The starting design was a nanobody (VHH) with no reliably modelled position on its target, a putative phage morphogenesis protein of the HK97-gp10 family from Bacillota.

Target sequence: MGLNVDFSKLNNKISKLANKANQKNIDKALDKGDIVLKRAMRNEVPKDTGELKRSIGEINRKGKGTKRTSTVGINSDDREVIERGYYQEHGTKRISGKKWMKRASKNSKDKVLEVMAKSLKEDMKDS

Starting nanobody: QLQLVESGGGLVQAGGSLRLSCTASGRIDAMGWFRQGPGKEREFVASITRRRGSTYYADSVKGRFTISRDNAKNTLYLQMNSLKSEDTAVYYCAKVNYFFGPGGNSINVNAVVWGKGTRVTVSS

Backbone model:
């Protein structure tokens, strides 16, 4: 399960702005969305170890134009940290705190789209 | 800046063995080996974790290759046995991270720092 920041959920008006934007404008908008999503994830992450919280970040960014997508998740040089985050998300023990990444995405969705749209509107104002 | 230098590559007959080394300029963490064969994309071979030393292998090399490390020497090794012609490639040492992200229920390996590579040629 990955958490993507991208333009696919923007309304048609904002999507048309994104179609005209250059790479710098696109990446700036994704950066703004990433910040909101990362913050939401850090608010929802189980606090048992702190290592999961420190592992939250952008995993990759792929594509061009309006297909460009930033993927946010957890990464670490310690695979056991990733495995713990995986189990806490999918909940093999079925204790509270499951689906924390999904909850972070849901709770931040509107704000992510808002900051991305605002960034594009500002950058494309006179273009 | 972490620097990684591979050595031990060369020409070997099919069925033979080689041991690759990767010397790091500093403390090694989670590390891995990747390879790029002629006309192919670079692919994962093996990784070893920082804390527990747990090892992971691509299916194509499982049972034939062994990754190991010597933390005191900041050195990573790849013992390659029962070599096949399809193992011909440039082999890269890498510092790696593991991540959980897009693609569902799998944990993935990503290279953060690359070595310069060492060439292995397996003749039939």
């Amino acid at each position: 399960m990955g958490l993507n920041v991208d333009f696919s959920k923007l309304n048609n008006k904002i999507s048309k702005l994104a179609n005209k934007a250059n790479q710098k404008n696109i990446d700036k908008a994704l950066d703004k969305g990433d910040i909101v999503l990362k913050r939401a994830m850090r608010n929802e992450v189980p606090k048992d170890t702190g290592e999961l919280k420190r592992s939250i970040g952008e995993i990759n960014r792929k594509g061009k134009g309006t297909k460009r997508t930033s993927t946010v998740g957890i990464n670490s040089d310690d695979r056991e940290v990733i495995e713990r985050g995986y189990y806490q998300e999918h909940g093999t023990k079925r204790i509270s705190g499951k689906k924390w990444m999904k909850r972070a995405s849901k709770n931040s969705k509107d704000k992510v789209l808002e900051v991305m749209a605002k960034s594009l509107k500002e950058d494309m104002k006179d273009s | 800046q972490l620097q990684l230098v591979e050595s031990g590559g060369g020409l070997v007959q099919a069925g033979g063995s080689l041991r690759l080394s990767c010397t790091a300029s500093g403390r090694i963490d989670a590390m891995g080996w990747f390879r790029q064969g002629p006309g192919k994309e670079r692919e994962f071979v093996a990784s070893i974790t920082r804390r527990r030393g747990s090892t992971y292998y691509a299916d194509s090399v499982k049972g034939r290759f062994t990754i190991s490390r010597d933390n005191a020497k900041n050195t990573l090794y790849l013992q390659m046995n029962s070599l096949k012609s399809e193992d011909t490639a440039v082999y890269y040492c890498a510092k790696v991270n593991y991540f959980f992200g897009p693609g569902g229920n799998s944990i993935n390996v990503n290279a953060v720092v690359w070595g310069k590579g060492t060439r292995v040629t397996v003749s039939s």

All structures and effects described here were computed, and none was measured by experiment. Residues are numbered sequentially along each chain, not by an antibody scheme. Each mutant was made from the current lead, the best design up to that point, and compared with it.

## Mutant 1: R52->E

The replacement R52->E reversed the charge of a binder residue with no assignable contacts. Predicted binding stayed about the same, and the starting design was retained. The mutant's placement was equally uncertain.

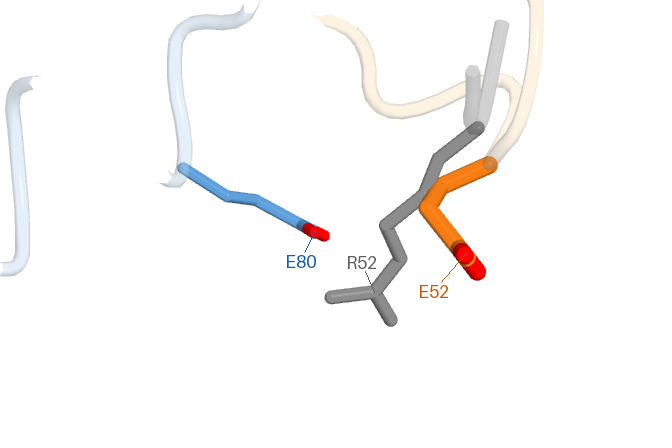
R52->E is shown with target E80, with the old side chain gray, the new one orange and the target blue. Only one of the repeated predictions is pictured each time, with dashes for its possible hydrogen bonds; the text follows the consensus of the predictions, so the two can differ.

## Mutant 2: F100->Y

F100->Y added a hydroxyl to a binder ring whose partners were unknown. The modelled interaction was essentially unchanged in strength, so F100 stayed. This mutant did adopt a defined pose: Y100 lay against target I74, Y86, H90 and M101, hydrogen-bonded to H90 and paired its backbone with that of I74.

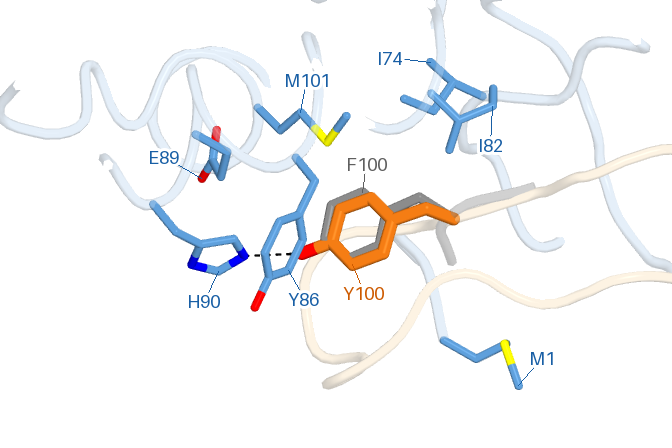
F100->Y is shown with target I74, Y86, H90 and M101.

## Mutant 3: N97->D

Binder N97, also without known contacts, exchanged its amide for a carboxylate in N97->D. This was expected to hurt and was dropped. Neither design had a dependable pose from which to infer a reason.

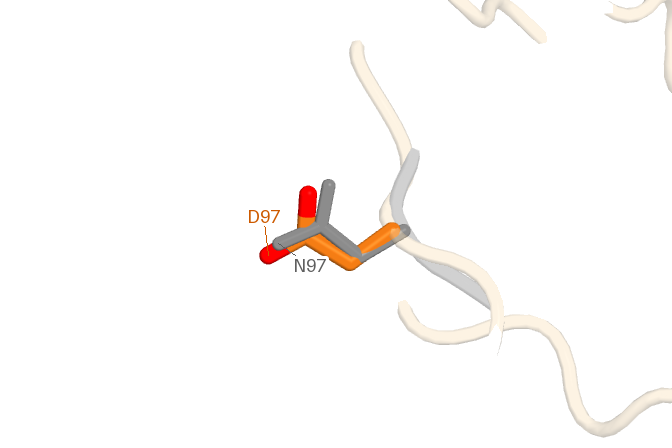
N97->D is shown with the old binder laid onto the new pose and no target residue near enough to draw.

## Mutant 4: A30->G

A30->G removed a methyl group from the still unplaced binder. It was expected neither to help nor to hurt, and A30 was kept. The pose remained unresolved.

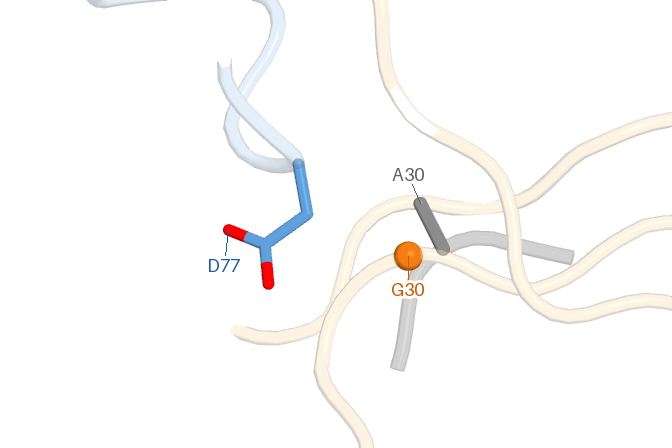
A30->G is shown with target D77.

## Mutant 5: P102->I

P102->I put a branched hydrophobic residue in place of a binder proline with no established partners. The modelled interaction became far stronger, and this mutant became the current lead.

I102 nestled against target G2, L3, M41, V72 and M101 and formed a backbone hydrogen bond with V72. Proline restricts the chain and lacks a backbone NH, so isoleucine probably allowed strand-like pairing while also filling a nonpolar site.

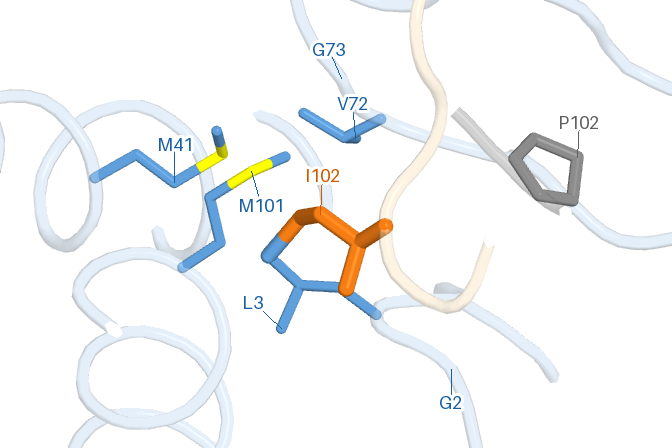
P102->I is shown with target G2, L3, M41, V72 and M101, with the old binder laid onto the new pose.

## Mutant 6: G101->L

G101->L added bulk where the binder's glycine only grazed target I59, V72, G73 and M101. Binding was predicted to weaken sharply, and glycine stayed. L101 touched target M1 instead, and binder N97 lost its hydrogen bond to target N75. The glycine's position probably left no room for a large side chain.

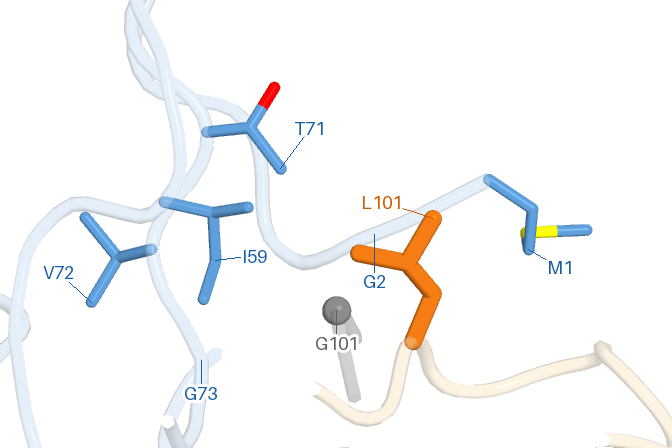
G101->L is shown with target M1, I59, T71, V72 and G73.

## Mutant 7: N97->G

N97->G deleted the side chain of a binder residue that hydrogen-bonded to target N75 and rested on S76. The replacement was expected to hurt greatly and was discarded. The nanobody could no longer be placed reliably, suggesting that asparagine helped hold this loop in shape against the target.

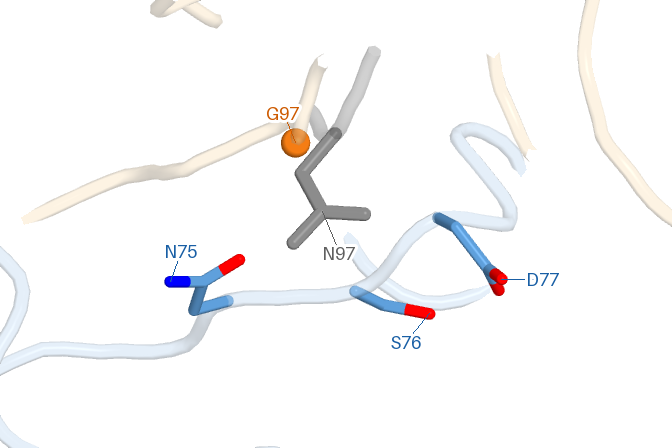
N97->G is shown with target N75, S76 and D77.

## Mutant 8: D29->N

Binder D29 sat near the likewise negative target D77, and D29->N neutralized it with little change in shape. This was predicted to strengthen binding and was carried forward.

N29 lay against D77 and hydrogen-bonded to it. Binder Y56 gained a hydrogen bond to target R79, and binder Y98 traded contact with target D77 for I82. Relief of charge repulsion plausibly explained the gain, which came although binder R50 lost its salt bridge to D77.

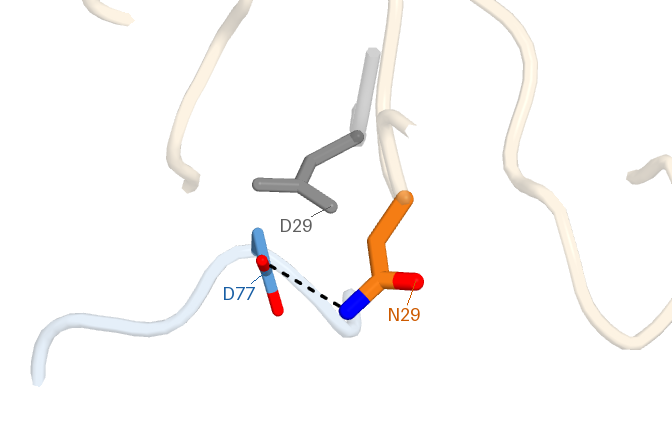
D29->N is shown with target D77.

## Mutant 9: Y98->T

Y98->T shortened a binder residue that leaned on target R79 and I82 and paired with the backbone of S76. The modelled interaction got weaker, so tyrosine remained.

T98 kept those contacts, but binder I102 lost target L37, M41 and its backbone bond to V72, while picking up G2. The larger aromatic residue may have helped seat the loop several positions away.

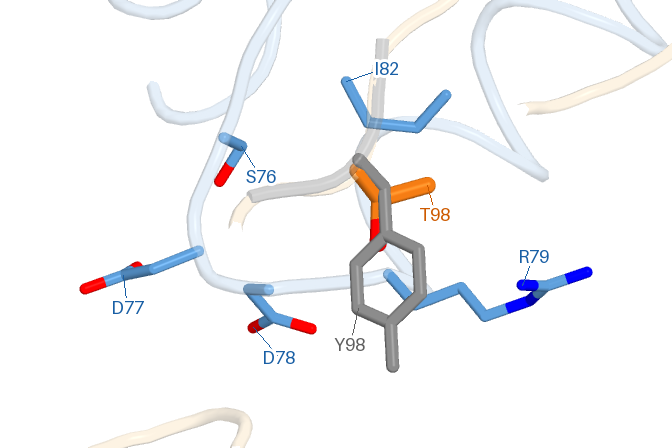
Y98->T is shown with target S76, R79 and I82.

## Mutant 10: N97->G

N97->G was repeated in the current lead, which now carried N29. Here binder N97 touched target N75, S76 and D77 and hydrogen-bonded to N75. Predicted binding again fell steeply, and N97 was retained.

G97 merely brushed S76 and D77. Binder Y98 shifted from target I82 to D77, binder F100 lost target E89, and binder I102 lost target L37 while gaining contact and a backbone bond with G2. Such widespread changes suggested that the small, flexible glycine let the whole loop slip.

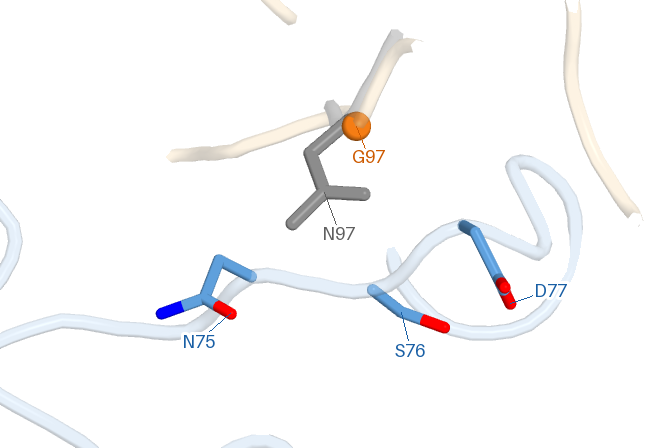
N97->G is shown beside target N75, S76 and D77.

## Mutant 11: I102->V

I102->V trimmed one carbon from the binder residue touching target L3, L37, M41, V72 and M101. Little change in binding was predicted, and isoleucine stayed. V102 kept L3, M41, M101 and the backbone bond to V72, and added a backbone bond to L3. Both residues branch at the beta carbon and favor extended backbones, which may explain their equivalence.

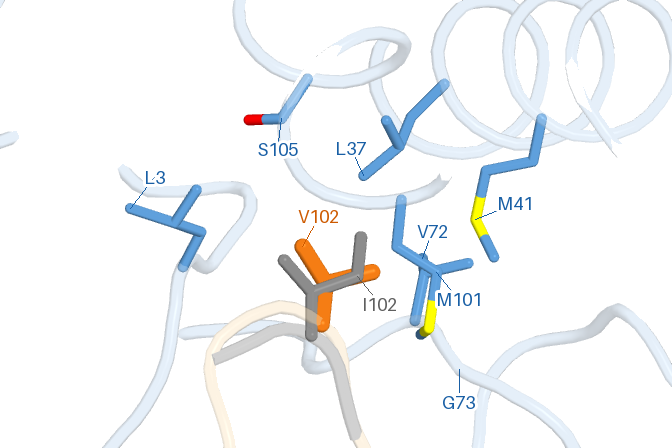
I102->V is shown with target L3, L37, M41, V72 and M101.

## Mutant 12: F99->N

Binder F99 lay against target I59 and N75, and F99->N exchanged its ring for a small amide. The replacement was expected to help, and the mutant became the current lead.

N99 touched the same residues, while the hydrogen bonds from binder Y56 to target R79 and from binder N97 to target N75 disappeared. These contacts did not explain the gain, but they suggested that N97 mattered for more than its hydrogen bond.

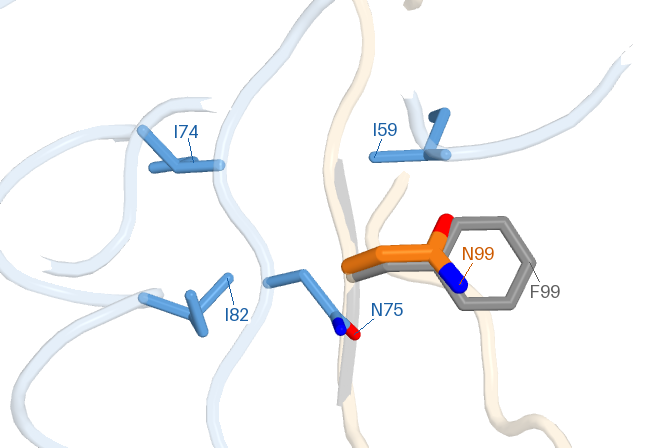
F99->N is shown with target I59, I74, N75 and I82.

## Mutant 13: G101->N

G101->N introduced a polar side chain where the binder skimmed target I59, T71, V72, G73 and M101. The modelled interaction became much weaker, and the mutant was set aside.

N101 rested on T71, but binder F100 lost target E89, and binder I102 lost target L37 and M41. Since leucine had also fared badly, the likely obstacle was size or backbone geometry rather than polarity.

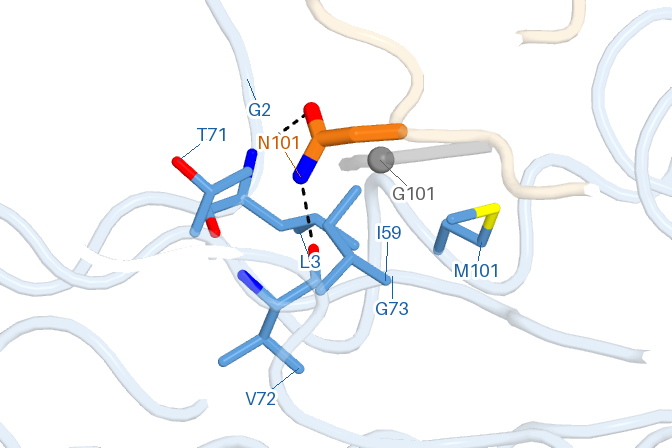
G101->N is shown with target I59, T71, V72, G73 and M101.

## Mutant 14: N99->D

N99->D placed a negative charge on the binder residue touching target I59 and N75. It was predicted to weaken binding, so N99 stayed. D99 kept both neighbors, although binder N97 lost contact with target S76. Partly burying a carboxylate without a positive partner may have cost more than burying an amide.

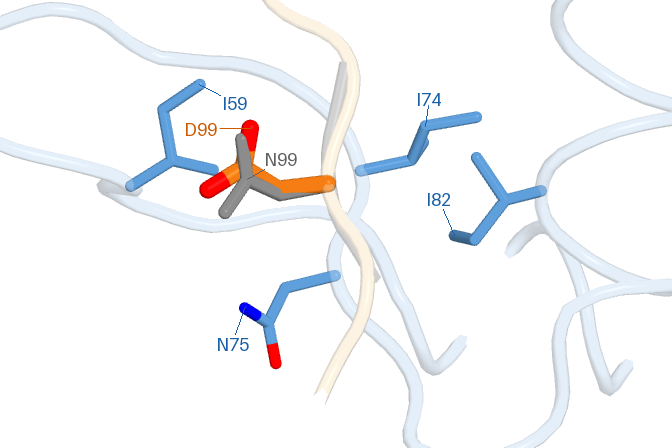
N99->D is shown with target I59, I74, N75 and I82.

## Mutant 15: I102->L

I102->L moved the branch point of a binder residue that contacted target L37, M41, V72 and M101 and bonded to the V72 backbone. This was expected to hurt and was not adopted. L102 touched only G2, L3 and M101, without the backbone bond. Given the tolerance for valine, beta branching seemed to matter alongside hydrophobicity.

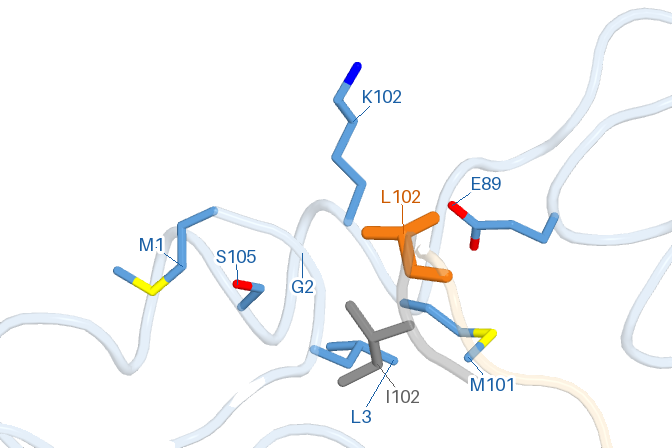
I102->L is shown with target G2, L3 and M101.

## What the target wants from a binder

The best design combined D29->N/F99->N/P102->I. It had a confidently modelled interface and was predicted to bind far more strongly than the starting nanobody.

Final sequence: QLQLVESGGGLVQAGGSLRLSCTASGRINAMGWFRQGPGKEREFVASITRRRGSTYYADSVKGRFTISRDNAKNTLYLQMNSLKSEDTAVYYCAKVNYNFGIGGNSINVNAVVWGKGTRVTVSS

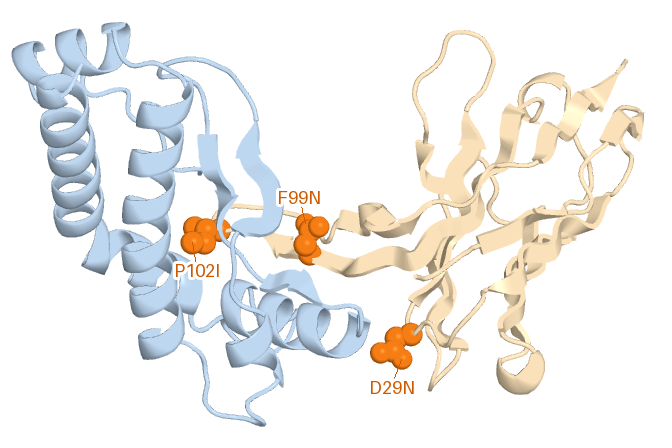
The whole final complex is shown with the target pale blue, the binder pale orange and the side chains from D29->N/F99->N/P102->I as orange spheres.

The predictions favored a binder loop running along the target's strand edge, with Y98, F100 and I102 pairing with the backbones of target S76, I74 and V72. Their side chains reached the neighboring helices. Position 98 did better with tyrosine than threonine against target R79 and I82, position 100 held an aromatic ring against target Y86 and H90, and position 102 preferred isoleucine or valine near target M41 and M101. Around these anchors, the binder did best with glycine at 101 and neutral asparagine at 97 and 99.

At the acidic part of the site, the predictions favored a neutral hydrogen-bonding residue at binder position 29, facing target D77. Binder R51 and R52 formed salt bridges with target E80, and binder G104, N105 and I107 met the helix bearing target Y86 and H90, though none was tested in this pose.

The changes to avoid in the binder, by these predictions, were negative charge at 29, 97 or 99, loss of the side chain at 97, added bulk at 101, and proline or leucine at 102.